User: The target is an RxLR effector protein: MFNIPKDQLKAAQDIIRHDPSLIWYTKSYDSLDIRSVVEAVLNFGTWKQTQHLIKILGMDKVAQLFAWHNTQSRSNLHKLARNYYSHYFARYAPNYTHT

The starting design is a 94-residue minibinder: DDDSEILVLPVTQDGKTVTIEASKDGKGLSKPFKGVPVVLLDGVDKDEVKKQVKEFNKKMKKKGIDVEVIYDEEENSLFLFGPEPNFSVKEELN

Predicted structure:
């Protein structure tokens, strides 16, 4: 599990609280793991919501969480999100796209 | 040659046109993207798309417009990078 300051975690969870359709199967927003929040926003969020998430966590942290999802054999990130954000983070967080 | 540039991609079938407008401040551009700034292409000449994207990106750099387009051949899609509202996309179907 990534170490996320409590205020940042709460702010990220609030994205889901204000748009519950992003994670429709739960209302336990204060229990959402940051990996689930990032997955939902990168999969289904508006561009505004995605940019808000990046402002909350920082570009490098979101890139790290994205990279973690890409290494999971059972990742729920859909193909378009994986392809787009691979290019996106190569542009804006290059330290996480090569050695 | 001022604050904006336009990428127009002729579709090789059915006359469909994809237009991407980019400007330094986004003034006068059409509606912003709702979701991920990706444009799915259909019926295109891939070599022509690569050429047009490369030329467009050169113009963006020369004019200092913070917009870039990447053509992803595997997905046959344009990926758009840059601050909204610095770009907008228009698709016309025949």
């Amino acid at each position: 599990m990534f170490n996320i300051p409590k205020d940042q975690l709460k702010a990220a969870q609030d994205i889901i609280r204000h748009d519950p359709s992003l994670i429709w199967y739960t209302k336990s927003y204060d229990s959402l793991d940051i990996r689930s929040v990032v997955e939902a926003v990168l999969n289904f969020g508006t561009w505004k919501q995605t940019q808000h998430l990046i402002k909350i966590l920082g570009m490098d942290k979101v890139a790290q969480l994205f990279a973690w999802h890409n290494t999971q054999s059972r990742s729920n990130l859909h193909k378009l999100a994986r392809n787009y954000y691979s290019h996106y983070f190569a542009r804006y967080a290059p330290n996480y796209t090569h050695t | 040659d001022d604050d904006s540039e336009i990428l127009v991609l002729p579709v090789t079938q059915d006359g469909k046109t994809v237009t991407i407008e980019a400007s330094k401040d986004g003034k006068g551009l059409s509606k912003p993207f709702k979701g991920v700034p990706v444009v799915l292409l259909d019926g295109v000449d891939k070599d022509e798309v690569k050429k047009q994207v490369k030329e467009f990106n050169k113009k963006m750099k020369k004019k200092g417009i913070d917009v870039e387009v990447i053509y992803d051949e595997e997905e046959n899609s344009l990926f758009l990078f840059g601050p909204e509202p610095n770009f907008s996309v228009k698709e016309e179907l025949n």

How does it sit on the target?

Expert: All structures and binding effects here are computed, not measured. Binder Val36, Pro37, Val38, Phe79 and Phe81 gather around Tyr84 on a target helix. Binder Pro37 and Glu84 lie against target Trp47, while binder Glu68 and Glu75 form salt bridges with target Arg91 and Lys79, respectively. This design is our first baseline.

User: Binder loop residues Phe33 and Gly35 graze target Trp47. With methionine in place of Phe33 and isoleucine in place of Gly35, is binding predicted to be stronger?

Expert: No, it appears weaker, and no reliable pose emerges. The loop may need the aromatic ring or glycine's flexibility, but the two effects cannot be separated.

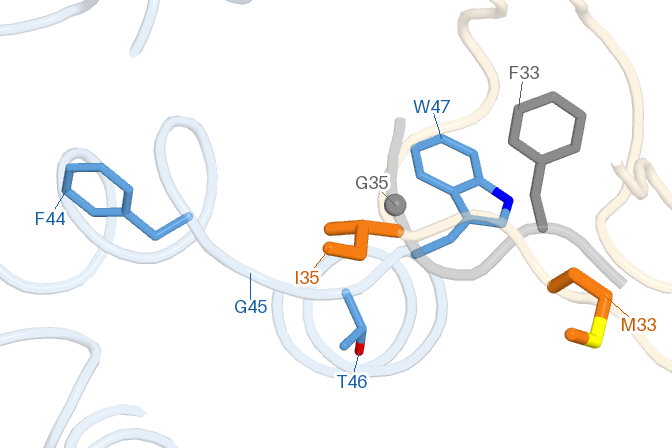
Methionine and isoleucine (orange) replace binder Phe33 and Gly35 (gray) near target Phe44, Gly45, Thr46 and Trp47 (blue). In every panel, a dashed line is a polar contact in that particular model; the text counts only contacts that most of the models share.

User: Binder Phe79 rests against target Asn83, Tyr84 and His87, and binder Leu80 has a backbone hydrogen bond to that tyrosine. With tryptophan in place of Phe79 and glutamate in place of Leu80, is binding more or less avid?

Expert: Far less avid in the prediction, with no dependable placement. A bulkier ring could crowd the helix, or the new charge could unsettle the binder's strand.

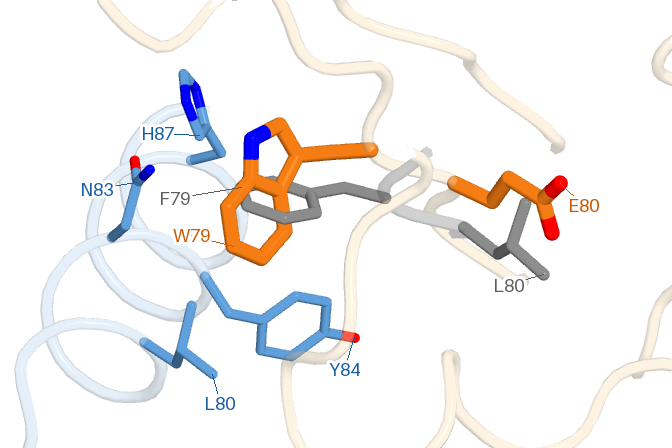
Tryptophan and glutamate replace binder Phe79 and Leu80 near target Leu80, Asn83, Tyr84 and His87.

User: Binder Lys34 just brushes target Thr46. Tag leucine in place of Lys34 as better, worse or a tie.

Expert: A predicted tie, so lysine stays. Leu34 makes a backbone-to-backbone hydrogen bond with target Trp47, suggesting that the side chain matters little in this baseline.

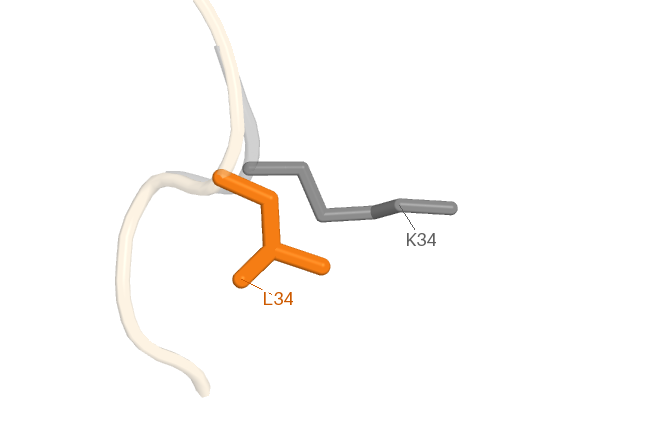
Leucine replaces binder Lys34.

User: Binder Phe81, on a strand, nestles among target Tyr84, His87, Tyr88 and Arg91. How does tryptophan in place of Phe81 affect the thermodynamic favourability of binding?

Expert: It is predicted to go down, and the pose becomes uncertain. The double ring may be too large for a site that accommodates phenylalanine.

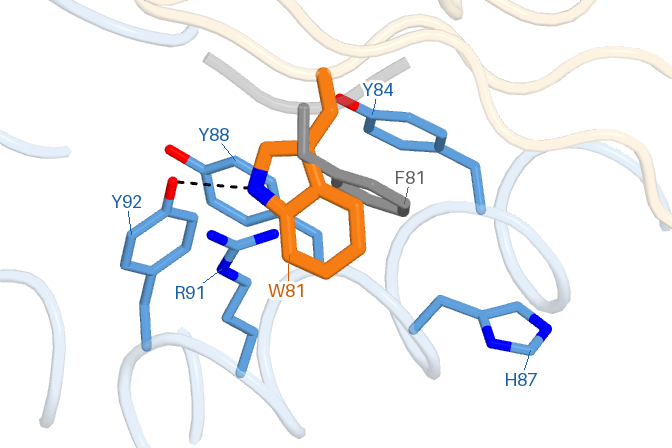
Tryptophan replaces binder Phe81 near target Tyr84, His87, Tyr88, Arg91 and Tyr92.

User: Binder Asp72 skims target Asn83 and His87, which binder Phe79 also contacts. Is asparagine in place of Asp72, with valine in place of Phe79, a downgrade from the baseline?

Expert: Yes, a predicted downgrade, without a trustworthy pose. Valine may cover too little of the helix, though losing the aspartate's charge could also matter.

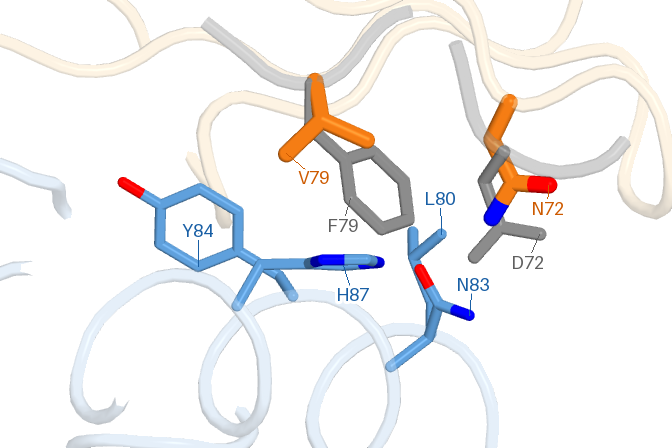
Asparagine and valine replace binder Asp72 and Phe79 near target Leu80, Asn83, Tyr84 and His87.

User: Binder Val38 leans on target Leu80 and Tyr84, while binder Gly82 scarcely reaches target Tyr92. Is stronger binding predicted with phenylalanine in place of Val38 and tryptophan in place of Gly82?

Expert: No, it appears far weaker, with no convincing arrangement of the complex. Both changes add considerable bulk, and either could hold the surfaces apart.

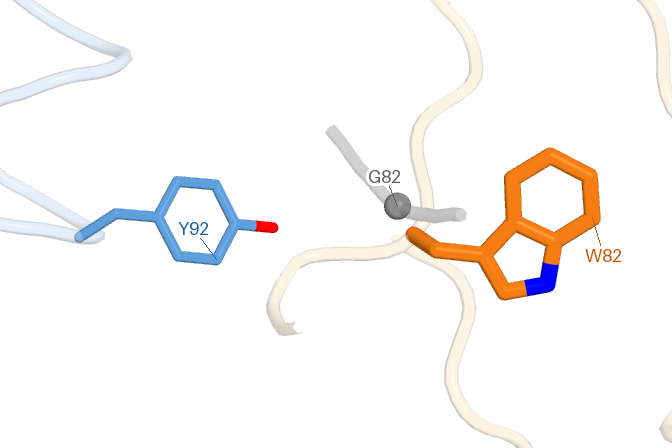
Tryptophan replaces binder Gly82 near target Tyr92, overlaid on the baseline's pose.

User: Binder Val36, in the loop, shares target Tyr84 with binder Val38 on the adjoining strand. With proline in place of Val36 and alanine in place of Val38, is binding more or less avid?

Expert: More avid, by prediction, and both changes enter the baseline. Pro36 meets target Ala81, Tyr84 and Tyr85, while Ala38 keeps valine's partners. Binder Lys34 gains a salt bridge to target Asp19 and packing against target Thr46, and binder Phe87 reaches target Trp47. Proline may stiffen the loop in a useful shape and alanine may let it settle closer, but neither can be credited alone.

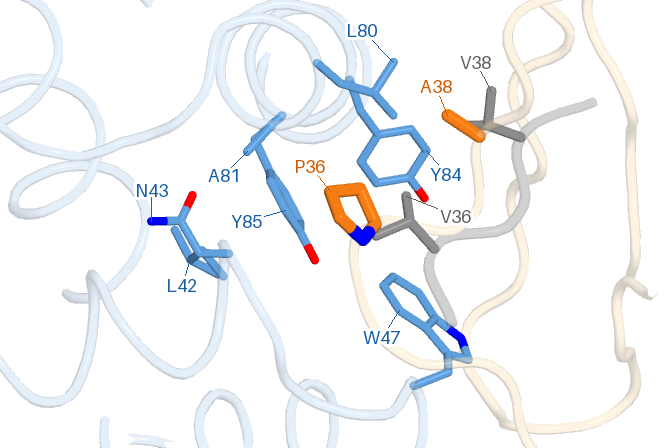
Proline and alanine replace binder Val36 and Val38 near target residues including Leu80, Ala81, Tyr84 and Tyr85.

User: Binder Pro36 now occupies that patch, and binder Glu75 only grazes target Lys79 and Asn83. Is glutamate in place of Pro36, with glycine in place of Glu75, better, worse or a tie?

Expert: Much worse, as computed, with no reliable pose. A charge probably suits the largely nonpolar patch poorly, and either change could loosen its loop.

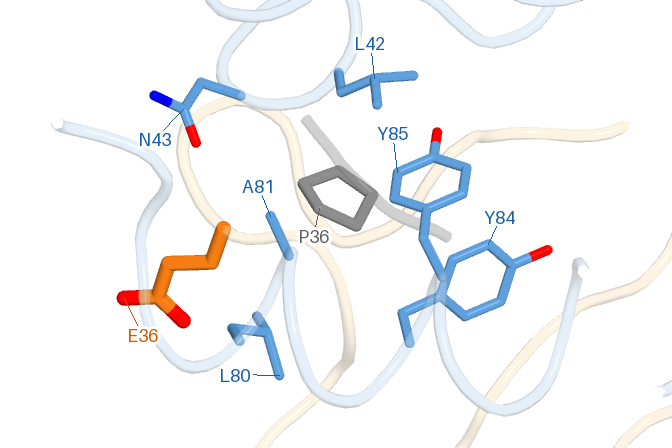
Glutamate replaces binder Pro36 near target Leu80, Ala81, Tyr84 and Tyr85, overlaid on the baseline's pose.

User: Binder Gly35 hydrogen-bonds backbone to backbone with target Phe44 and Gly45, and binder Phe87 lies on target Trp47. How do serine in place of Gly35 and tryptophan in place of Phe87 affect the favourability of binding?

Expert: It drops in the prediction. Trp87 still meets target Trp47, but Ser35 loses those bonds and only brushes target Gly45, Thr46 and Trp47. The close backbone approach may require glycine, although the larger ring could share the blame.

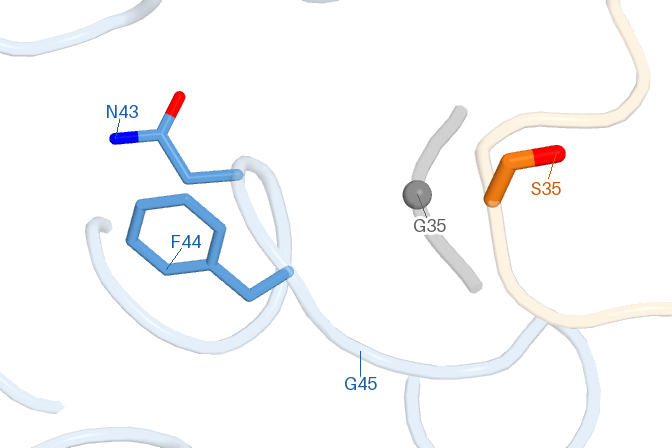
Serine replaces binder Gly35 near target Asn43, Phe44 and Gly45.

User: Binder Phe33 and Pro37 both press against target Trp47, and the proline also meets target Tyr84. Should arginine in place of Phe33, with lysine in place of Pro37, count as a downgrade?

Expert: Yes, a large predicted downgrade, and the binder's placement is uncertain. Flexible, charged side chains probably substitute poorly for compact rings on this aromatic surface.

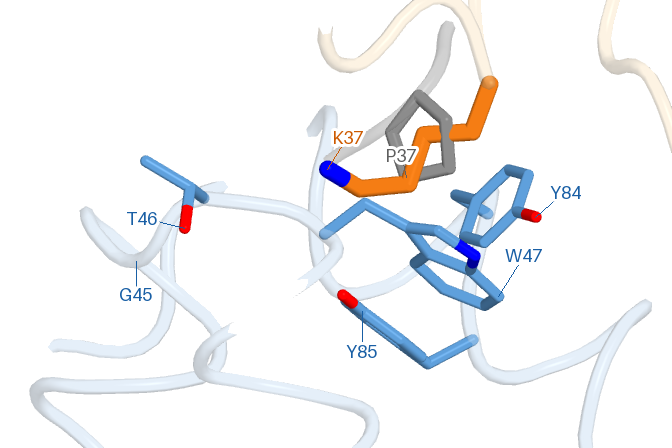
Lysine replaces binder Pro37 near target Gly45, Thr46, Trp47, Tyr84 and Tyr85.

User: Binder Leu80 hydrogen-bonds to target Tyr84 through its backbone. Is isoleucine in place of Leu80 predicted to strengthen binding?

Expert: Yes, it appears stronger, and Ile80 joins the baseline. The same backbone bond remains, so the contacts do not explain the gain. Isoleucine branches close to the backbone and favours strands, which might steady this part of the binder.

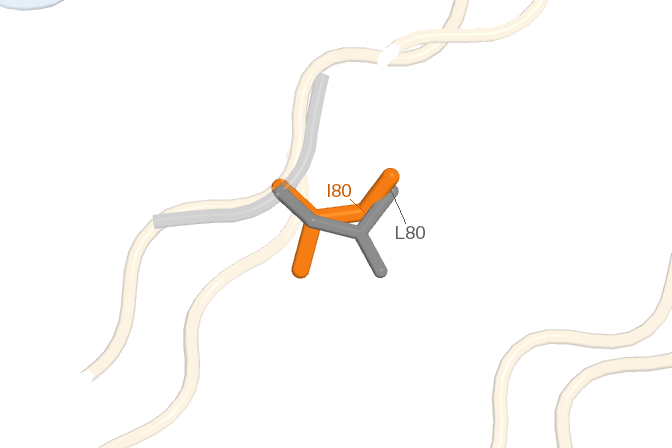
Isoleucine replaces binder Leu80.

User: Binder Gly82 now has a backbone hydrogen bond to target Trp47. With serine in place of Gly82, is binding more or less avid?

Expert: Apparently neither; predicted binding is about the same, so the baseline stands. Ser82 bonds through its backbone to target Tyr88 instead. Binder Lys34, Pro36 and Pro83 gain contacts with target Ser21, Leu80 and Tyr92, respectively. However, binder Ala38 leaves target Tyr84, and binder Glu75 and Phe79 lose their packing against target Asn83. These shifts may cancel out.

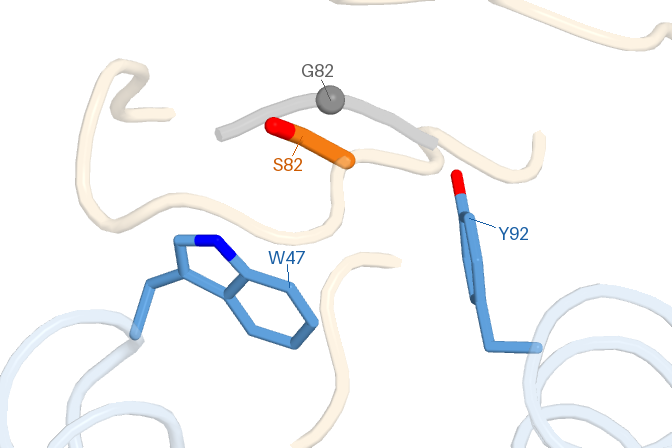
Serine replaces binder Gly82 near target Trp47 and Tyr92.

User: Binder Met60 sits in a helix with no lasting target contact. How would you tag leucine in place of Met60, together with serine in place of Gly82: better, worse or a tie?

Expert: Better, as modelled, and both are carried forward. Leu60 also lacks a steady contact, while the Ser82 backbone bonds to target Tyr88 and Tyr92. The contacts gained with serine alone return. Binder Phe33, Ala38 and Glu75 lose packing against target Trp47, Tyr84 and Asn83, respectively. Since serine alone ties, leucine seems to tip the balance, perhaps by adjusting the binder's internal packing.

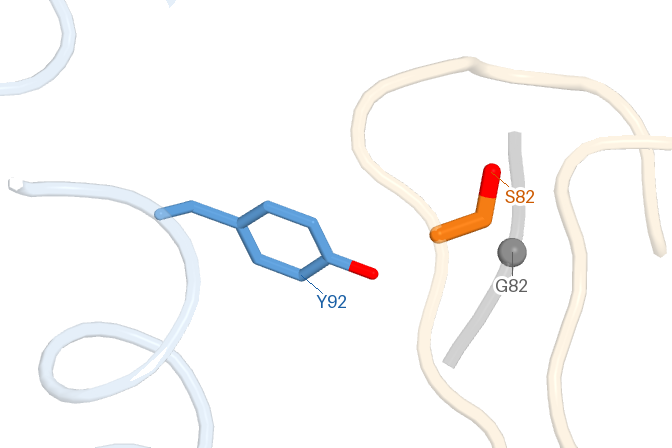
Serine replaces binder Gly82 near target Tyr92.

User: Binder Pro37 still touches target Trp47 and Tyr84. What does leucine in place of Pro37 do to the favourability of binding?

Expert: The computed favourability falls sharply, leaving no dependable pose. Designs with lysine and leucine here both fare badly, suggesting that proline's shape and rigidity matter beyond its being nonpolar.

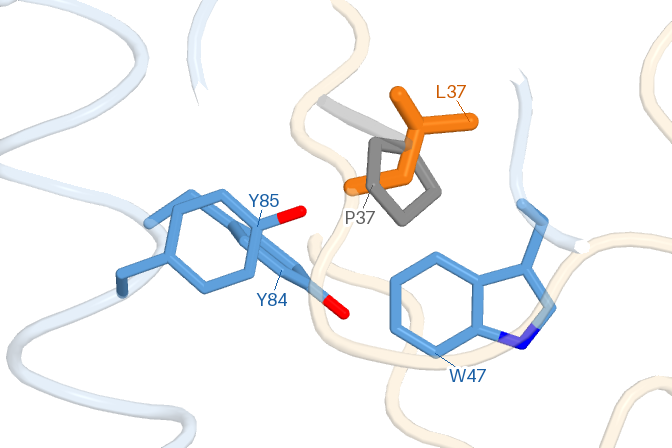
Leucine replaces binder Pro37 near target Trp47, Tyr84 and Tyr85, overlaid on the baseline's pose.

User: Binder Phe81 remains among target Tyr84, His87, Tyr88 and Arg91. Is isoleucine in place of Phe81 a downgrade?

Expert: Yes, weaker binding is expected. Ile81 trades target His87 for Tyr92, and binder Phe79 picks up target Asn83 and His87. Binder Lys34, Ser82 and Pro85 lose contacts with target Ser21, Tyr92 and Gln51, respectively. With tryptophan also worse, a single flat ring seems the best fit of those tried.

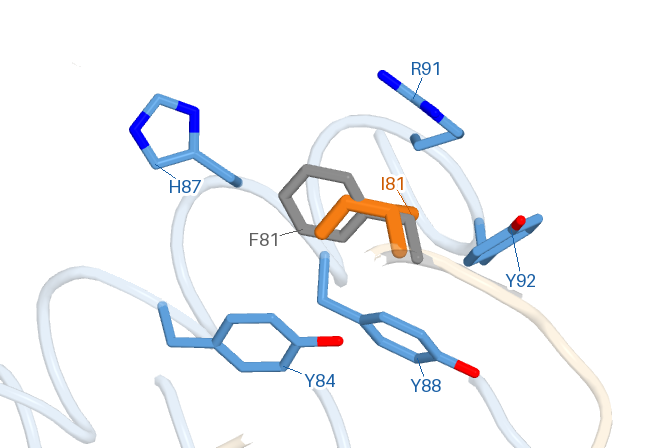
Isoleucine replaces binder Phe81 near target Tyr84, His87, Tyr88, Arg91 and Tyr92.

User: Binder Ser82 has backbone bonds to target Tyr88 and Tyr92, and binder Pro85 rests on target Lys48 and Gln51. Is stronger binding predicted with alanine in place of Ser82 and aspartate in place of Pro85?

Expert: No, it appears weaker. Both positions keep their partners, though binder Glu75 loses a hydrogen bond to target Asn83. The local contacts explain little, but aspartate gains no salt bridge to target Lys48, and removing proline may slacken the loop.

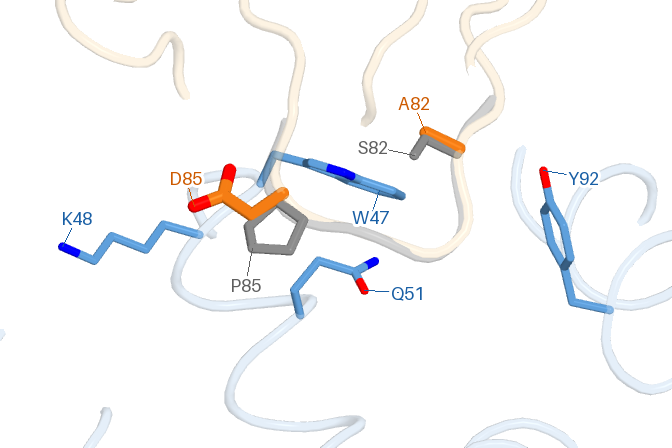
Alanine and aspartate replace binder Ser82 and Pro85 near target Trp47, Lys48, Gln51 and Tyr92.

User: Which design is best overall?

Expert: The one carrying Pro36, Ala38, Leu60, Ile80 and Ser82, which has a confidently modelled interface and is predicted to bind far better than the start: DDDSEILVLPVTQDGKTVTIEASKDGKGLSKPFKGPPAVLLDGVDKDEVKKQVKEFNKKLKKKGIDVEVIYDEEENSLFIFSPEPNFSVKEELN

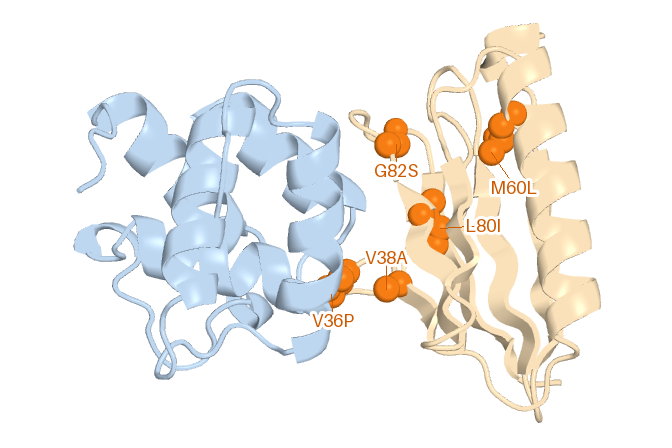
The final complex, with the target pale blue, the binder pale orange and side chains that differ from the start as orange spheres.

User: What does this target want from a binder?

Expert: The predictions favour closely fitting rings around target Trp47 and the helix face bearing Tyr84 and Tyr88. On the binder, that means prolines at 36 and 37 and phenylalanine at 81, probably also at 79 and 87. The evidence is clearest at 37 and 81, where single changes isolate the effect.

They also favour backbone hydrogen bonds from binder Gly35, Ile80 and Ser82, with small side chains at 38 and 82 and perhaps indirect support from Leu60. Binder Lys34 and Glu68 supply salt bridges to target Asp19 and Arg91, though their worth is not isolated. The changes to avoid appear to be charges at binder positions 36, 37 and 80, extra bulk at 35, large rings at 38 and 82, and swapping the central prolines or phenylalanines for other shapes.